The site studied here on the bacterial enamine deaminase RidA poses a mixed chemical problem. Its helices and loops place acidic side chains beside arginines and nonpolar groups, so a binder must cover hydrophobic surface while compensating for the water it displaces from charges of both signs. The binder is an antibody Fv. All structures are predicted, and every binding outcome is inferred from them, not measured.

RidA sequence: MYRVAGNNQVLYTPVVAVQTGDHVHIYVSGRTSRLLDGSLAGEGDMRAQLRLTCENVGKALAGVGATFADVVRTNTYATDLDAYYRCVDERAKFFTDPLPTSTVVGVTRLAMPGMLVEIEVEAIIEPERLRVEG

Starting Fv: VH: QVQLQQSGAELVKPGASVKLSCKASGYNFKYSMMQWVKQRPGQGLEWIGEILPVIGLINYNQKFKGKATLTVDTSSSTAYMQLSSLTSEDSAVYYCANEVGDSDYWGQGTTLTVSS VL: DVVMTQTPLSLPVSLGDQASISCRSSQSVLDNNASNTLHWYLQKPGQSPKLLIYKISNRASGVPDRFSGSGSGTDFTLKISRVEAEDLGVYFCSQLYRTTTTFGGGTKLEIK

Numbering is sequential along each chain. Binder residues are marked VH or VL, and unmarked residues belong to RidA. Each step mutates the template, the best design so far, and is compared with it.

## Step 1

With VH E50K and VL A34Q, computed binding goes down sharply. VH E50 forms a salt bridge with R86 in the template, so lysine would put like charges together. VL A34 only grazes G44, D80 and L116, where glutamine may lack room. The variant cannot be placed reliably, so both explanations are tentative.

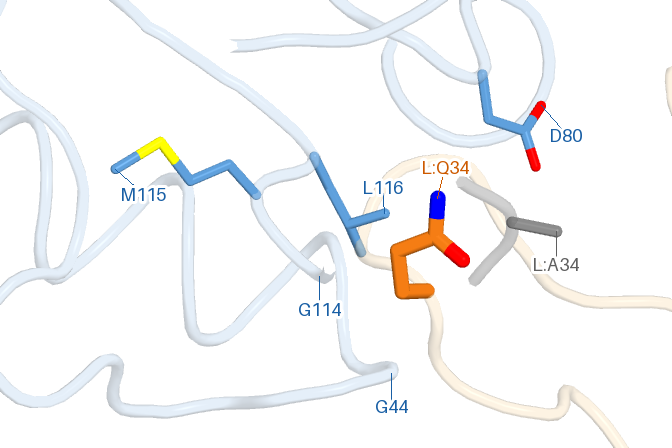
VL A34Q is overlaid on the template pose near G44, D80 and L116, with the old side chain gray, the new one orange and target residues blue. Here and below, any dashes link polar atoms that lie close in one sampled model; a bond that most other predictions lack is treated as absent in the text.

## Step 2

The combination of VH E50T and VL N33D/N36I/R98D scores far below the template. No dependable pose emerges. The mutations remove the carboxylate paired with R86 and replace asparagines that hydrogen-bond to T79, T108 and G44. They also bring acids toward D80 and D82, which may repel them.

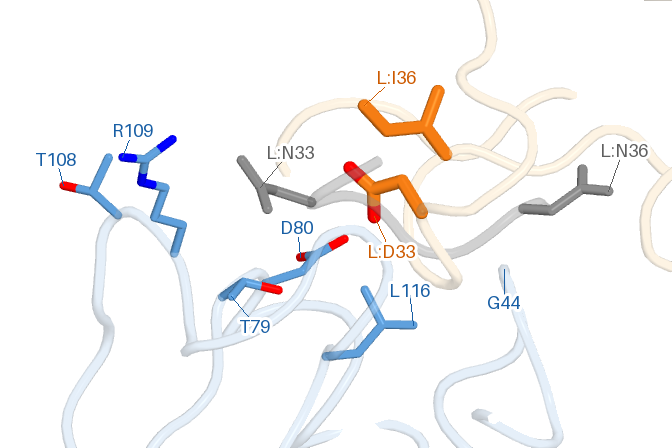
VL N33D/N36I is overlaid on the template pose beside G44, T79, D80 and T108.

## Step 3

The modelled interaction gets weaker with VH Y31I/E50G and VL S35A. VH I31 still touches D89 but loses the tyrosine's A92 contact and backbone hydrogen bond. VH G50 gives up the R86 salt bridge, and VL A35 loses hydrogen bonds to M46 and D80. A new bond from VH N59 to D82 apparently cannot offset these losses and the approach of VL K55 to the like-charged R51.

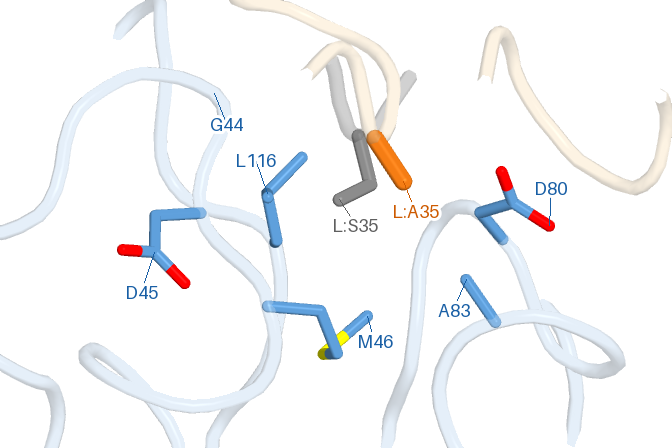
VL S35A is shown with M46, D80, A83 and L116.

## Step 4

A variant carrying VH L57G and VL N33R is expected to be a weaker binder. Glycine removes a side chain that rests against Y85, while arginine puts a long cation where a compact amide fits against T79 and T108. Either could be costly, but the variant's placement is too uncertain to tell.

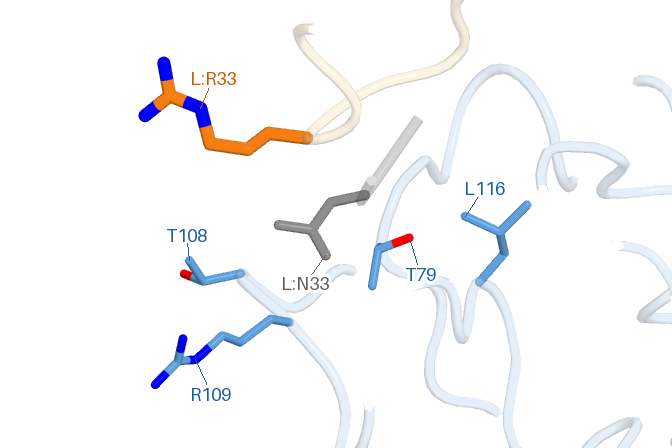
VL N33R is overlaid on the template pose near T79, T108 and R109.

## Step 5

VH E50A/G101L with VL S35Q/N36K scores far below the template. No reliable complex is predicted. The R86 salt bridge is again removed, and larger residues replace small ones that hydrogen-bond to R47, D89, M46, D80 and G44. Crowding is plausible, since those bonds involve backbone atoms and require a close approach.

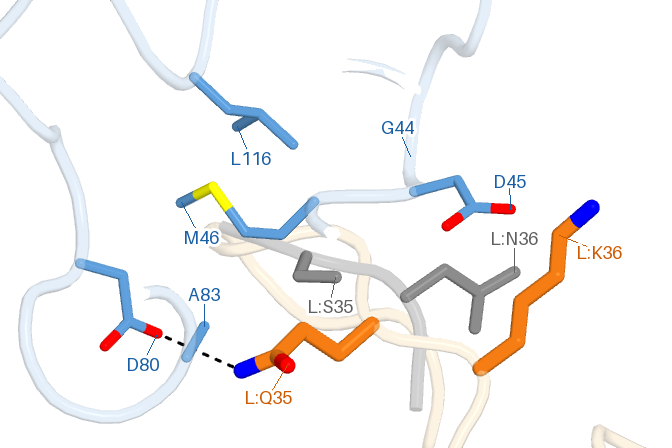
VL S35Q/N36K is shown with G44, M46 and D80.

## Step 6

Computed binding goes down with VH Q35H/L52I/G101N. VH residue 35 remains marginal to R86. VH I52 keeps Y85 but misses V88, and VH L57 loses Y85. VH N101 bonds to K93 in place of the glycine's backbone bonds to R47 and D89. Thinner hydrophobic coverage may help outweigh a new salt bridge from VH E99 to R86.

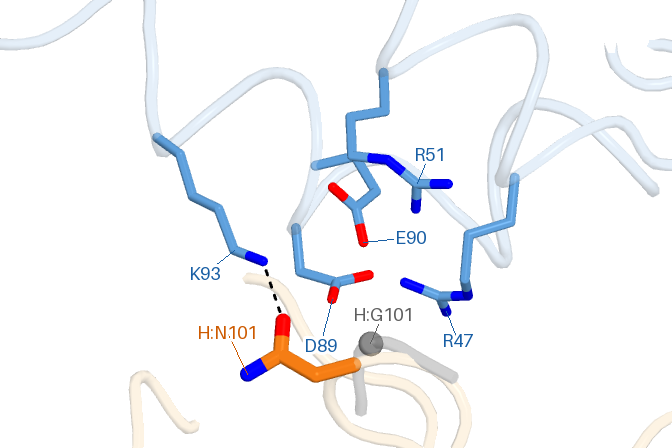
VH G101N is shown with R47, D89 and K93.

## Step 7

With VL D31S/A34P/K55R, computed binding goes up, and this variant becomes the template. VL P34 sits against A83 and L116, where alanine made only glancing contact. VL R55 preserves the D45 salt bridge, and VL residue 31 has no stable contact in either form. Elsewhere, VH Y31 gains V88 and VH G101 loses its D89 bond. The proline's nonpolar ring, which may also stiffen the loop, is a plausible contributor, though it is not tested alone.

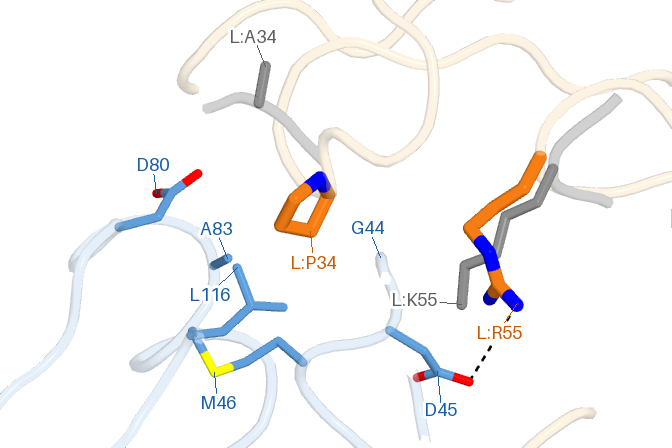
VL A34P/K55R is shown near D45, A83 and L116, with the old binder overlaid on the new pose.

## Step 8

The modelled interaction gets much weaker with VH Y31Q and VL L96I. VH Q31 keeps the D89 backbone bond and A92 contact but no longer covers V88 and D89. VL I96 still meets R86. Although VH N28 gains A92, VH M33 loses R86, VL P34 loses L116 and VL T99 loses D82. Removing the ring, moving the leucine's branch point, or both may loosen the wider fit.

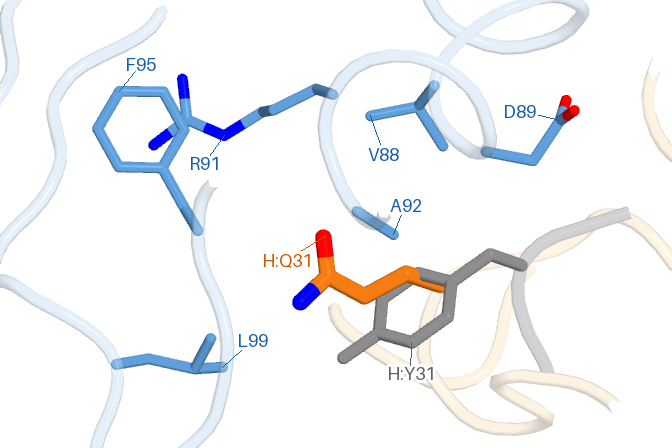
VH Y31Q is shown with V88, D89 and A92.

## Step 9

VH L52W/I55Y is expected to be a much weaker binder. In the template, both aliphatic side chains lie against Y85, and VH L52 also reaches V88. Two bulky rings may overfill this space, although there is no trustworthy pose to confirm it.

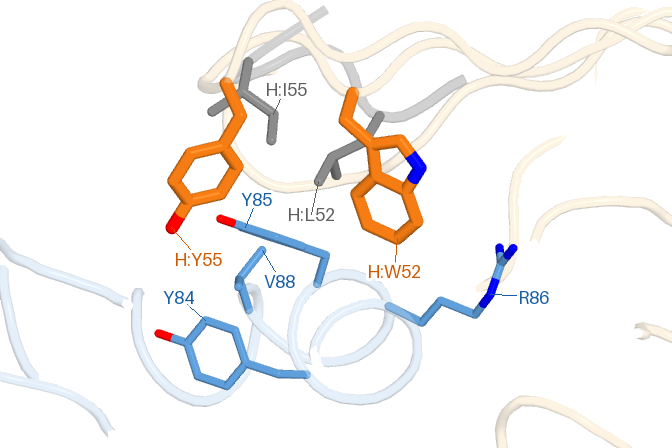
VH L52W/I55Y is shown with Y85 and V88.

## Step 10

VH Y31F with VL R55K leaves computed binding about level, and the template is retained. Phenylalanine reproduces the tyrosine's contacts with V88, D89 and A92, suggesting that the hydroxyl is dispensable. VL K55 loses the D45 salt bridge and VL R98 loses a backbone bond to R86, with no evident net cost.

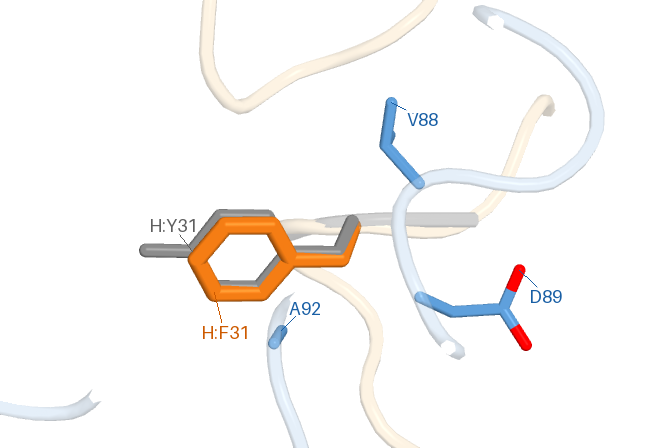
VH Y31F is shown with V88, D89 and A92.

## Step 11

Combining VH Y31H/G101L with VL L96M/T99Q sends computed binding down steeply. VH H31 covers the same residues but lacks the D89 backbone bond, and VL Q99 only skims D82, which threonine contacted firmly. VH L101 stays marginal to R47, and VL M96 keeps R86. The pose shifts, with packing lost between VH M33 and R86, VL P34 and L116, and VL R55 and D45, so the cause cannot be localized.

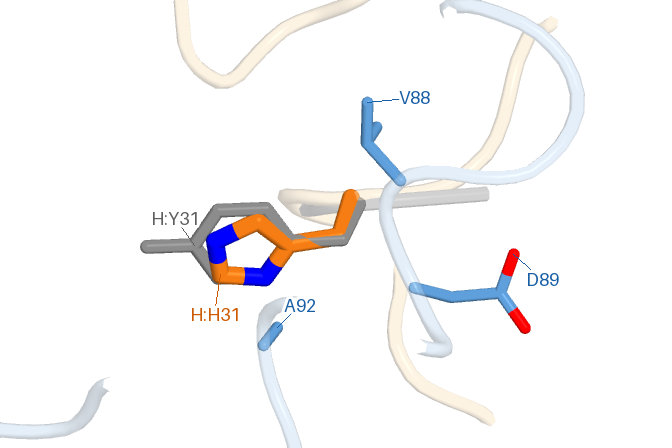
VH Y31H is shown with V88, D89 and A92.

## Step 12

The modelled interaction gets stronger with VH Y31W/I55M/G101Q and VL L30V, and all four mutations enter the template. VH W31 keeps the tyrosine's contacts, and its larger ring extends to L99. Flexible VH M55 stays against Y85, while VH Q101 hydrogen-bonds to D45 and lies along R47. VL residue 30 has no stable contact before or after. Both wider nonpolar coverage and the new polar bond may contribute.

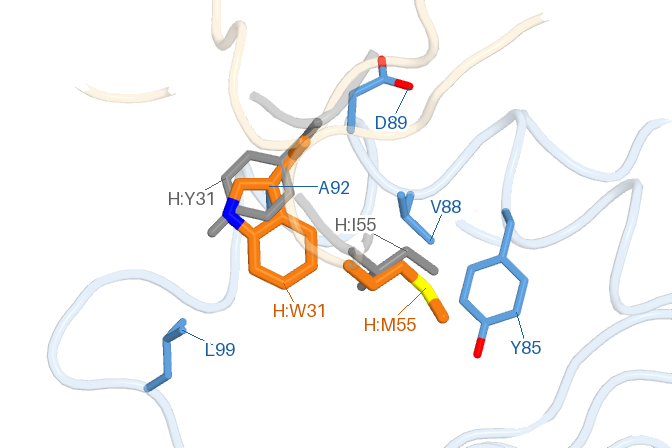
VH Y31W/I55M is shown with Y85, V88, D89, A92 and L99.

## Step 13

VH M33D with VL T99Y scores far below the template. VH D33 touches R86 without forming a salt bridge, so its charge may be buried with little compensation. VL Y99 exchanges the threonine's D82 contact for a backbone bond to R86, and VH E99 gains a backbone bond to R47. These contacts alone do not explain so large a drop.

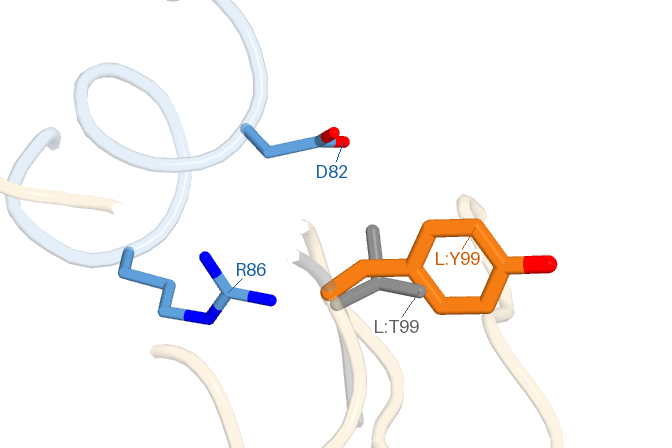
VL T99Y is shown with D82 and R86.

## Step 14

A variant with VH M55L and VL S35Y is expected to be a much weaker binder. Its position on RidA is unresolved. In the current template, VL S35 hydrogen-bonds to D80 and R86, in a space probably too tight for tyrosine. The VH mutation beside Y85 looks milder, since isoleucine and methionine both fit there, but its effect is not isolated.

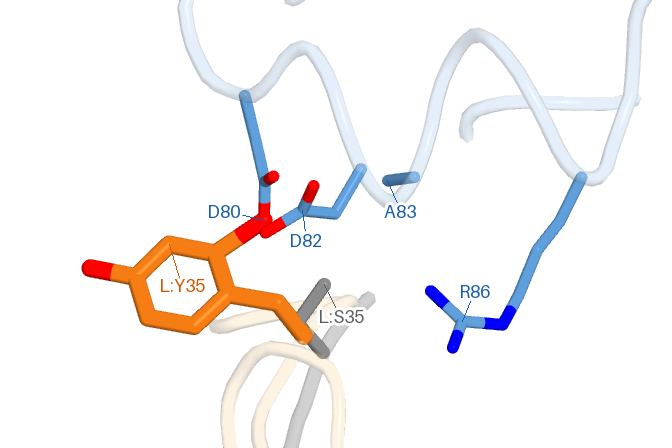
VL S35Y is shown with D80, D82, A83 and R86.

## Step 15

With VH Q101G/D102Y, computed binding goes up, and both mutations are kept. The restored glycine bonds to R47 through its backbone. VH D102, initially paired with R51, has no stable contact in the template, whereas VH Y102 hydrogen-bonds to D45 and lies against D45 and R47. Tyrosine appears to take over the glutamine's role with a broader surface, while removing an acid near D45.

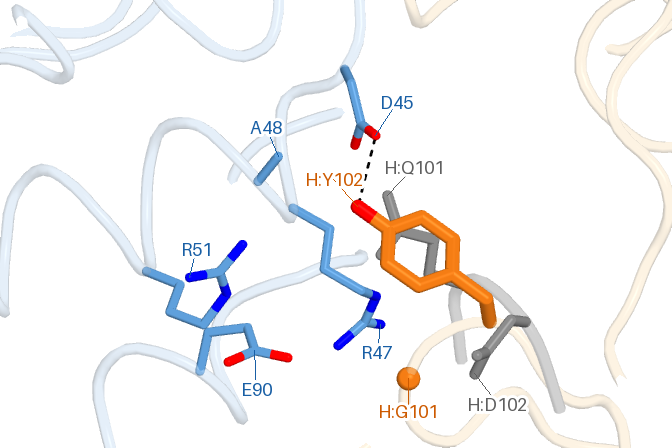
VH Q101G/D102Y is shown with D45, R47 and R51.

## Final design

The best design comes from step 15 and differs from the start by VH Y31W/I55M/D102Y and VL L30V/D31S/A34P/K55R. It is expected to be a much stronger binder than the starting Fv, and its interface is predicted with moderate confidence.

Final Fv: VH: QVQLQQSGAELVKPGASVKLSCKASGYNFKWSMMQWVKQRPGQGLEWIGEILPVMGLINYNQKFKGKATLTVDTSSSTAYMQLSSLTSEDSAVYYCANEVGYSDYWGQGTTLTVSS VL: DVVMTQTPLSLPVSLGDQASISCRSSQSVVSNNPSNTLHWYLQKPGQSPKLLIYRISNRASGVPDRFSGSGSGTDFTLKISRVEAEDLGVYFCSQLYRTTTTFGGGTKLEIK

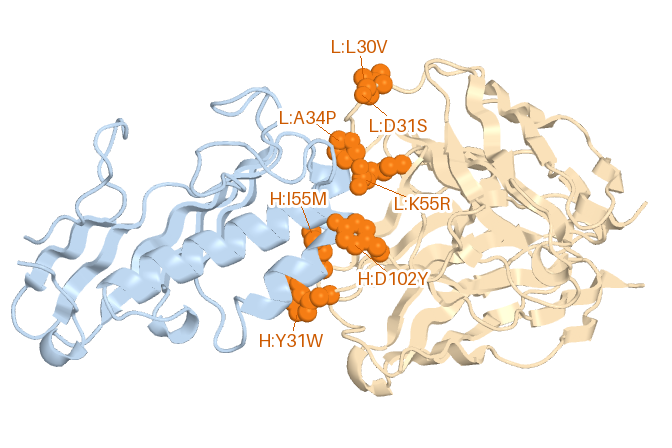
The final complex shows RidA in pale blue and the Fv in pale orange, with side chains that differ from the start as orange spheres.

## What the predictions favor

On the nonpolar side of the site, the predictions favor an aromatic residue at VH 31 over V88, D89 and A92, with its backbone bond to D89 intact. Tyrosine and phenylalanine look comparable, and tryptophan also reaches L99. Leucines and methionines at VH 33, 52, 55 and 57 surround Y85.

On the polar side, they favor tyrosine at VH 102, next to glycine at VH 101, against D45 and R47. VL P34 covers A83 and L116, while the small VL S35 bonds to D80 and R86. VL L96 and VL T99 contact R86 and D82, respectively. VL R55 pairs with D45, although lysine appears tolerated.

Variants fare poorly when they put bulky residues at VL 35, paired aromatics at VH 52 and 55, an acid at VH 33, or a nonaromatic residue at VH 31. Every variant replacing VH E50 also scores lower, so keeping it is prudent, although its salt bridge is not among the final contacts. Because the mutations always come in groups, each of these positional preferences remains an inference.